# Designing a minibinder for a bacterial DUF2059 domain-containing protein

Target sequence: MKQVCVGMLILMAIVSGQAQDIGQSKDFDYTTYGQMIYWKALTPEEKKVFLHAYLYRTYEIGNELKQNRKLKSAAPRYSAEIAEPVYKIFRDLDETGKNDLIYWIDTFYKHEFNHKESFNKALPYAFRKLKSGPETMNDVYKRSYPQ

Starting binder: RRPTREDADFLRFGFRILVGGEETDLSEEQLEELRFDLFDLIYDLFDPEEARELERAYARLKNTDPDDPDYEERREAFREQFRRLLRELDEAEQ

The predicted pose of the binder on its target:
Amino acid sequence: MKQVCVGMLILMAIVSGQAQDIGQSKDFDYTTYGQMIYWKALTPEEKKVFLHAYLYRTYEIGNELKQNRKLKSAAPRYSAEIAEPVYKIFRDLDETGKNDLIYWIDTFYKHEFNHKESFNKALPYAFRKLKSGPETMNDVYKRSYPQ
Amino acid sequence: RRPTREDADFLRFGFRILVGGEETDLSEEQLEELRFDLFDLIYDLFDPEEARELERAYARLKNTDPDDPDYEERREAFREQFRRLLRELDEAEQ
């Protein structure tokens, strides 16, 4: 109940483009800092609620497209290219997997070269790390460019 | 920590990809992993201030449109700073 309310608030703030009411200063520039400053402002519990709100909003956009005569033709493509990839990430996610996903999103944003990247880049990265083994790019390098 | 030969080879590979723009068979996901593993190694091997300055230079370049008049200047700045770290690495291997 409480987590759903917090997730709805966060989702509405994202949709409206207002990040100022989520503990950010008035100098916060969403477009300059991407999602990094927004994500880092969340507590661990709020991050879980954010993930569920992100999933829920992904679903609701599909419904909005289907119900709008001017946008209805985009619904199948939205489903195939945007919504289904998100659903795949959450489909078999238990609490341990959710915590690990959050860890990898945190890791994605720890590097300054990602500070301006949107969450729609961070989430697929985190899912890939969740599914991948301990293989490094050095291991890939050795296979691709044998000396 | 002390760099291995494998560490050095990987750093030189990362240099060619991120600076030289070499064509590779790497997917976008693999390039993303390359960036993470490369900079994690750089922070592991070098002075933290030097590593941070290199990352800052890379972040500036990554966020610059290739059509921006400043792009080549930022690319050259990143190249020179990375090359400096590679020279330190070569000296340490002596």

All structures and effects on binding here are a prediction model's educated guesses, not measurements.

## The contacts around F113 and M137

Were the binder to carry F10->Y, E33->N and R35->N, how would it fare against the starting design? Likely worse. In the starting binder, F10 on helix 1 rests against target M137, N138 and Y141. On helix 2, E33 forms salt bridges with target R128 and K129, and R35 touches target F113. The variant has no reliable pose, so the cause is unclear. The starting design remains the template, the best so far on which each round builds.

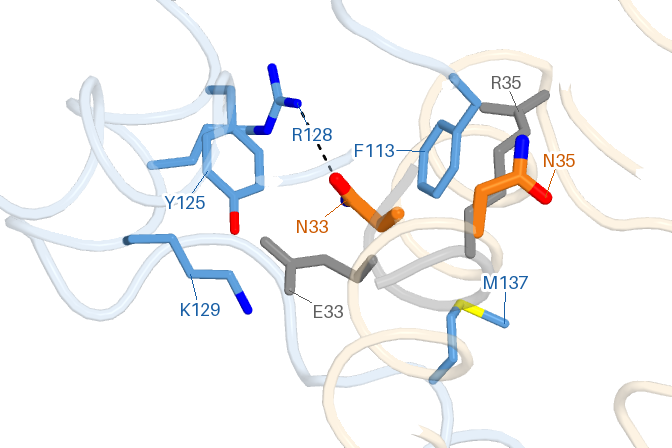
E33->N and R35->N near target F113, R128, K129 and M137, with old side chains gray, new ones orange and target residues blue. Dashes in these pictures mark polar contacts in a single prediction; the description keeps to bonds found in a majority of the models.

Does Y58->R, on binder helix 3, help or hurt? It is predicted to hurt badly. Y58 lies against target F113, and with arginine there the model cannot place the binder confidently. An aromatic ring probably suits this hydrophobic neighbor better than a flexible, charged chain. The template keeps Y58.

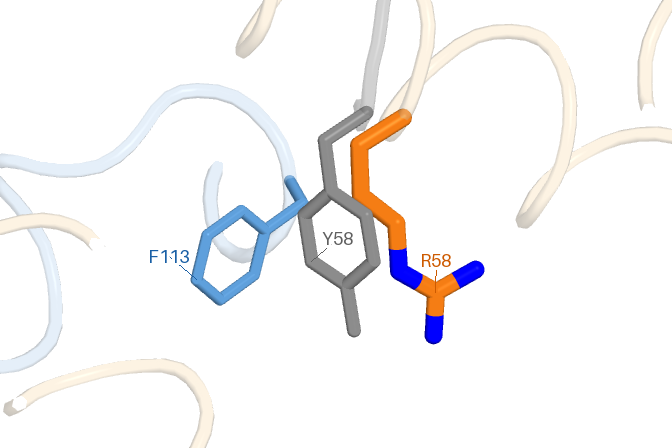
Y58->R beside target F113.

Is it fair to say that the D37->E variant outperforms the template? Yes, it is predicted to bind better. On binder helix 2, D37 contacts target T136 and M137 and hydrogen-bonds to the M137 backbone. Glutamate keeps all this and also bonds to the backbone of N138, plausibly because it is one carbon longer. Elsewhere, binder E6 gains a hydrogen bond to target N138, while binder F36 and Y43 meet target F113 and H111, respectively. E37 enters the template.

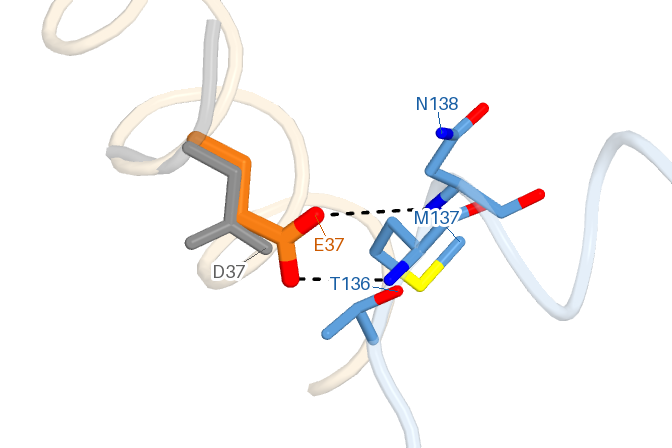
D37->E with target T136, M137 and N138.

## The face of binder helix 2

Would E22->K with E32->F hurt the binder's grip? Yes, predicted binding falls sharply. Binder position 22, in a loop, makes no lasting target contact with either residue. On helix 2, E32 lies against target Y125 and pairs with R128, whereas phenylalanine only grazes N114 and R128. The lost charge pair is the likelier cause, though neither mutation is tried alone. Both are dropped.

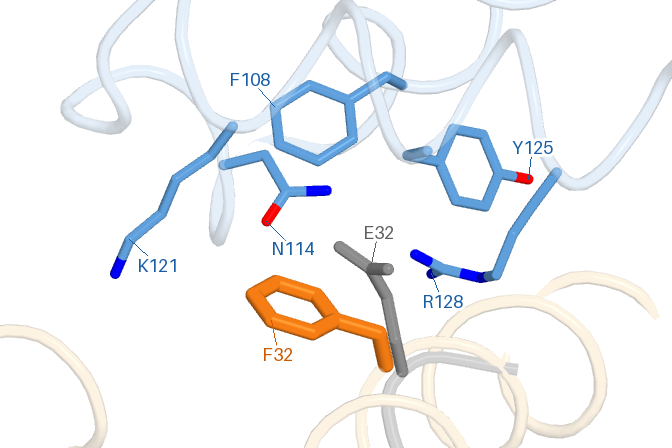
E32->F near target N114, Y125 and R128.

Do F36->M and D40->E, both on binder helix 2, bring about stronger binding? Yes, the model expects so. F36 sits among target F108, H111, F113 and Y125. Methionine, still hydrophobic but more flexible, trades F108 for T107 in this pose and may fit the patch more comfortably. D40 has a salt bridge to target K110 and a hydrogen bond to H111, yet E40 holds no stable contact here. The contacts do not clearly explain the gain, and the pair joins the template together.

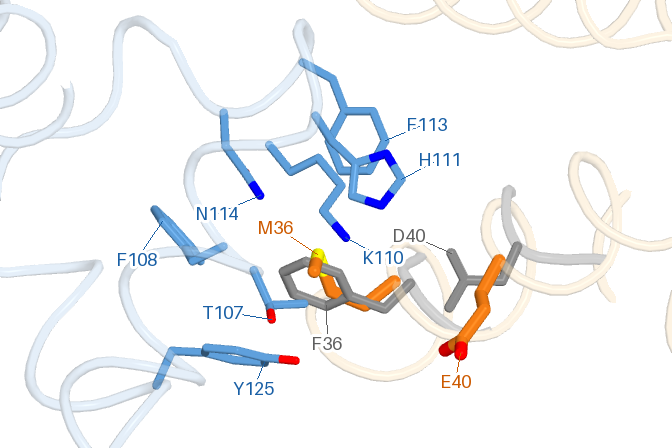
F36->M and D40->E among target T107, F108, K110, H111, F113 and Y125.

## Binder helices 1 and 3

Suppose we introduce F13->A and E23->R: what happens to binding? It is predicted to stay about the same. On binder helix 1, F13 touches target Y141 and Y145, while alanine retains only Y141. Binder loop position 23 has no persistent contact before or after. A large ring at position 13 therefore seems dispensable, and the template is unchanged.

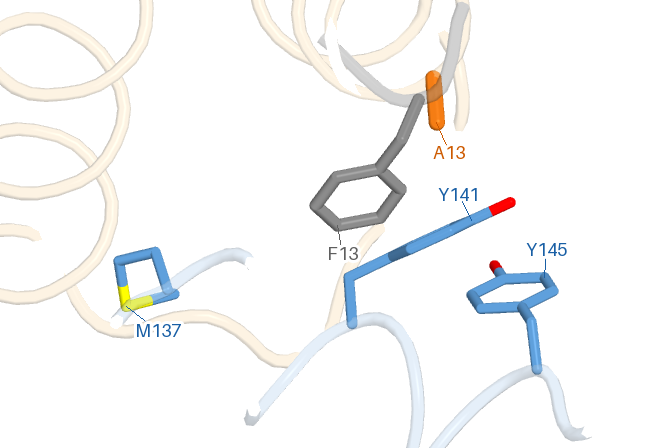
F13->A near target Y141 and Y145.

How would a binder with D9->Y and E55->R fare? Likely far worse than the template. On binder helix 1, tyrosine keeps D9's contact with target Y141 and adds Q147. On helix 3, E55 hydrogen-bonds to target H111 and the E112 backbone, and nestles against both residues and F113. Arginine retains only F113, pairs with target E117 instead, and the pose shifts. Its positive group cannot accept hydrogen bonds as a carboxylate does, which may explain the loss. Neither mutation is kept.

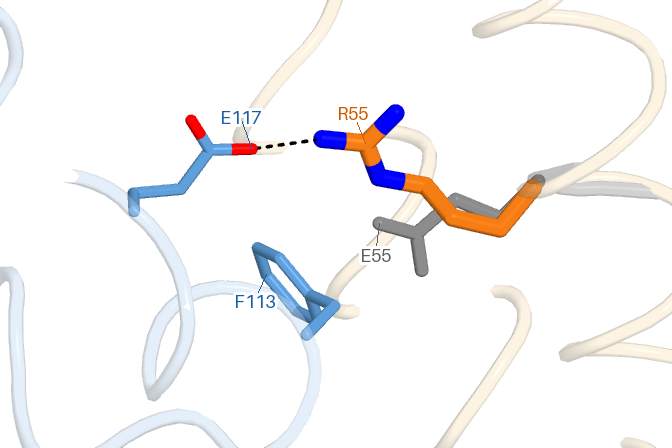
E55->R with target F113 and E117, the old binder laid onto the new pose.

Does combining E55->R with K62->E help or hurt? It hurts greatly in the prediction. Binder R55 again gives up target H111 and E112 in favor of E117. Further along helix 3, K62 touches target F113, bonds to its backbone and pairs with E117. Glutamate loses these contacts, perhaps repelled by E117. Both variants with R55 do poorly, which casts suspicion on it without isolating it. The template stands.

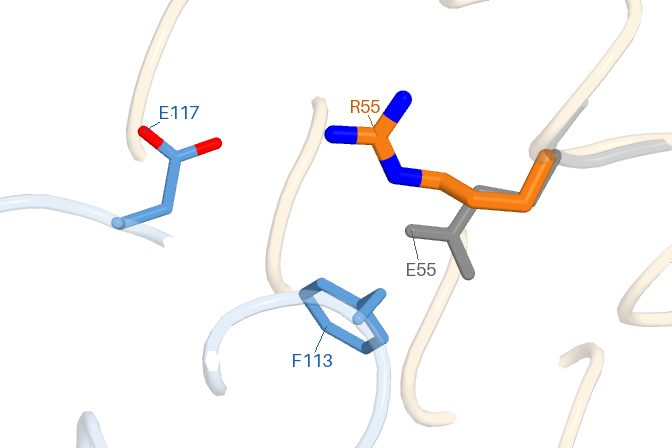
E55->R beside target F113 and E117, with the old binder superimposed on the new pose.

Can we say that a variant with F13->W, Y43->D and E55->D outperforms the template? Yes, its predicted binding is stronger. Binder W13 keeps target Y141 and touches M137 instead of Y145. On helix 2, D43 exchanges tyrosine's contact with target H111 for a salt bridge to K110. Binder D55 preserves the contacts of E55 and adds a hydrogen bond to the target's F113 backbone, so a shorter acid appears to fit well. All three are carried forward, and they share the credit.

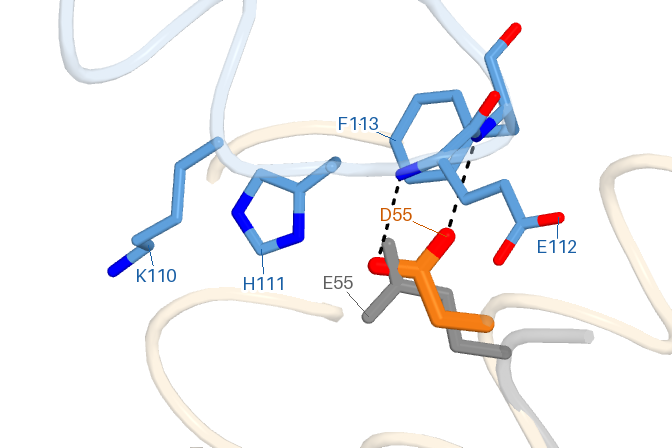
E55->D with target H111, E112 and F113.

## The surfaces around Y125 and M137

Would L26->F with E33->D weaken the binder's hold? No, it is expected to improve it. In a binder loop, L26 touches target M137, and the larger phenylalanine also covers V140, extending a hydrophobic contact. On helix 2, D33 keeps the salt bridge to target R128 but lets go of Y125, K129 and M137. Binder F10 also settles against target Y141. The wider hydrophobic contact may drive the gain, although the mutations are not separated. Both enter the template.

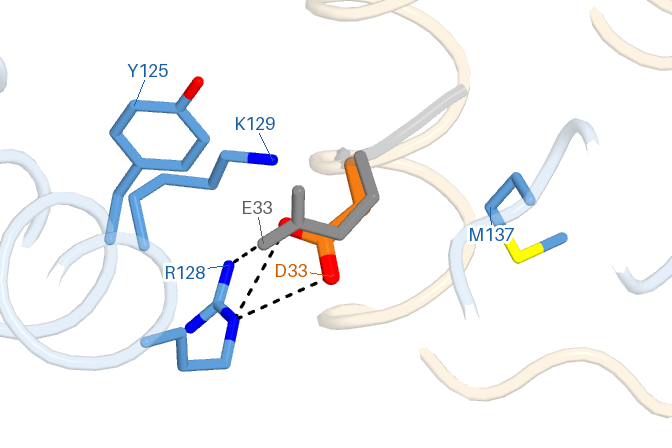
E33->D near target Y125, R128, K129 and M137.

Do M36->E and Y71->F strengthen binding? No, modelled binding weakens severely. In the template, binder M36 now fits against target T107, F108, H111, F113 and Y125. Glutamate abandons that packing for a hydrogen bond to Y125 and a salt bridge to K129. Position 71, on binder helix 4, has no regular target contact either way. The new polar bonds probably cannot repay leaving a largely aromatic patch unfilled. Both mutations are discarded.

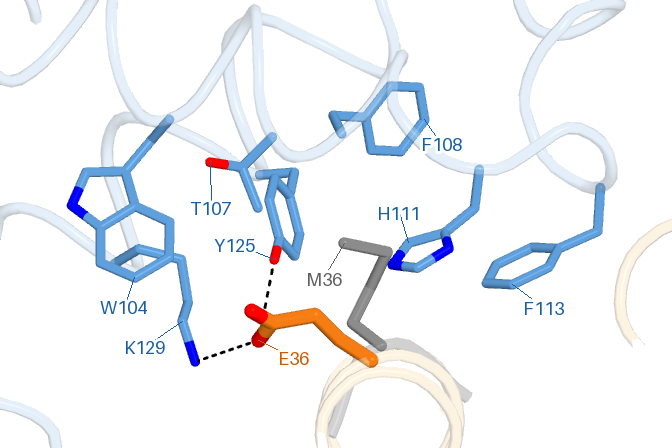
M36->E among target T107, F108, H111, F113, Y125 and K129.

If we introduce L34->D and D43->E on binder helix 2, what happens? Predicted binding decreases. E43 maintains the salt bridge to target K110. L34 rests on target M137, but aspartate instead pairs with R143 and hydrogen-bonds to S144. Binder F26 also leaves M137, and binder W13 leaves target Y141. A charge at position 34 may disrupt the hydrophobic cluster around M137. The template stays as it is.

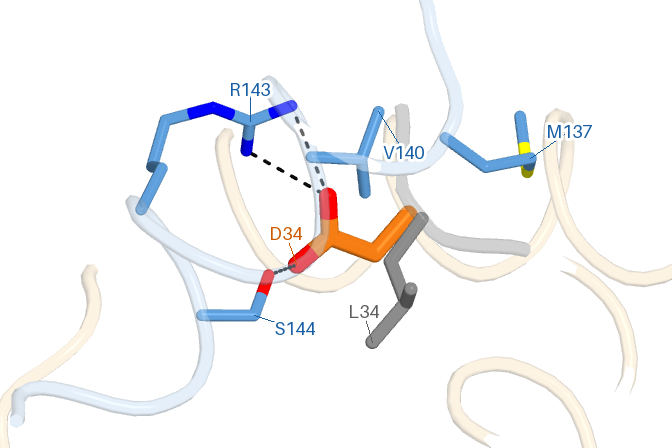
L34->D near target M137, V140, R143 and S144.

Were binder helix 2 to carry Q30->L, L34->I and R35->W, how would the design compare? Likely worse than the template. Q30 and L34 both contact target M137, whereas L30 merely brushes R143 and S144, and I34 brushes V140 and S144. W35 hardly meets target F113, which R35 lies against. Binder F26 loses both M137 and V140. Shape seems to matter here as well as hydrophobicity, though no single mutation can be blamed. None is kept.

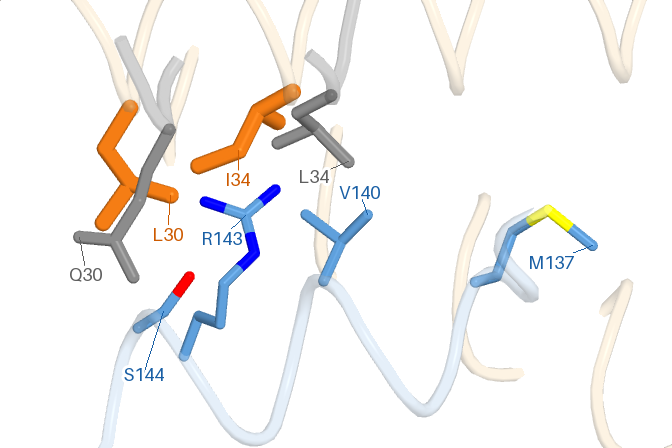
Q30->L and L34->I near target M137, V140, R143 and S144.

## The patch around V140 and Y141

Does F26->Y help or hurt? Neither, according to the prediction. In the binder loop, tyrosine covers target M137 and V140 just as phenylalanine does. The ring appears to do the work, with the hydroxyl tolerated but adding nothing evident. The template keeps F26.

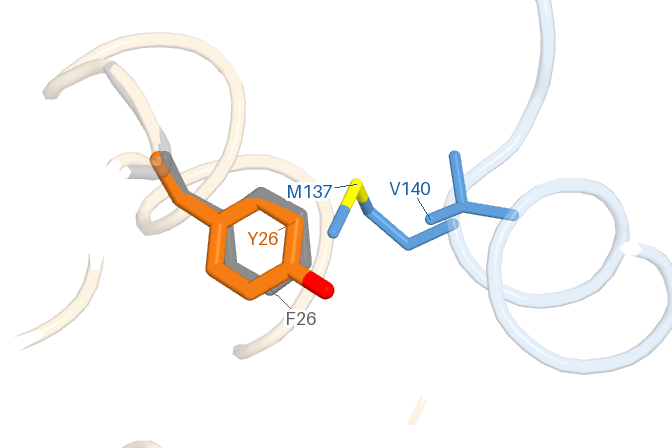
F26->Y against target M137 and V140.

Is it fair to say that D9->G outperforms the template? No, predicted binding is on par. On binder helix 1, D9 leans on target Y141. Glycine, lacking a side chain, scarcely reaches it, while binder W13 picks up target V140. The D9 contact seems to contribute little, and the template is unchanged.

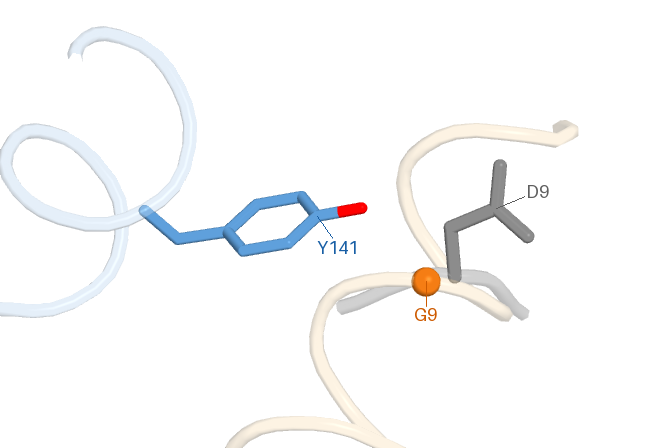
D9->G beside target Y141.

## What this target wants

The best design is the template carrying F13->W, L26->F, E33->D, F36->M, D37->E, D40->E, Y43->D and E55->D. It is predicted to bind far better than the starting binder, with a confidently modelled interface in which binder E40 does reach target T107, K110 and H111.

Its sequence: RRPTREDADFLRWGFRILVGGEETDFSEEQLEDLRMELFELIDDLFDPEEARELDRAYARLKNTDPDDPDYEERREAFREQFRRLLRELDEAEQ

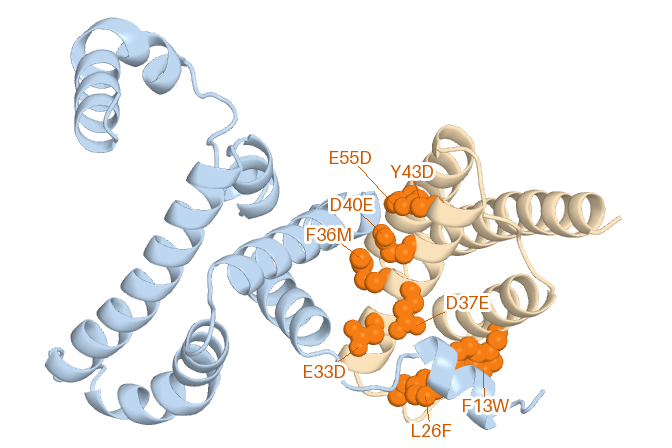
The whole final complex, with the target pale blue, the binder pale orange and side chains that differ from the start as orange spheres.

The predictions favor hydrophobic cover in two areas. Binder M36 fills the patch formed by target T107, F108, H111, F113 and Y125, while binder Y58 also rests on F113. Target M137 is covered by binder F10, Q30, L34 and a ring at position 26, either phenylalanine or tyrosine.

Around these areas, they favor well-placed charges. Binder E37 reaches the target backbone at M137 and N138, and binder D55 bonds to H111 and the backbone of E112 and F113. Acids at binder positions 32 and 33 pair with target R128, those at 40 and 43 pair with target K110, and binder K62 pairs with target E117. Binder positions 9 and 13 appear more forgiving.

The predictions argue most directly against arginine at binder position 58. With less certainty, since these mutations come in combinations, they also disfavor acids at 34 or 36, charge reversals at 55 or 62, and losing the acid at 32. A new salt bridge appears to be a poor trade when it costs hydrophobic packing or backbone hydrogen bonds.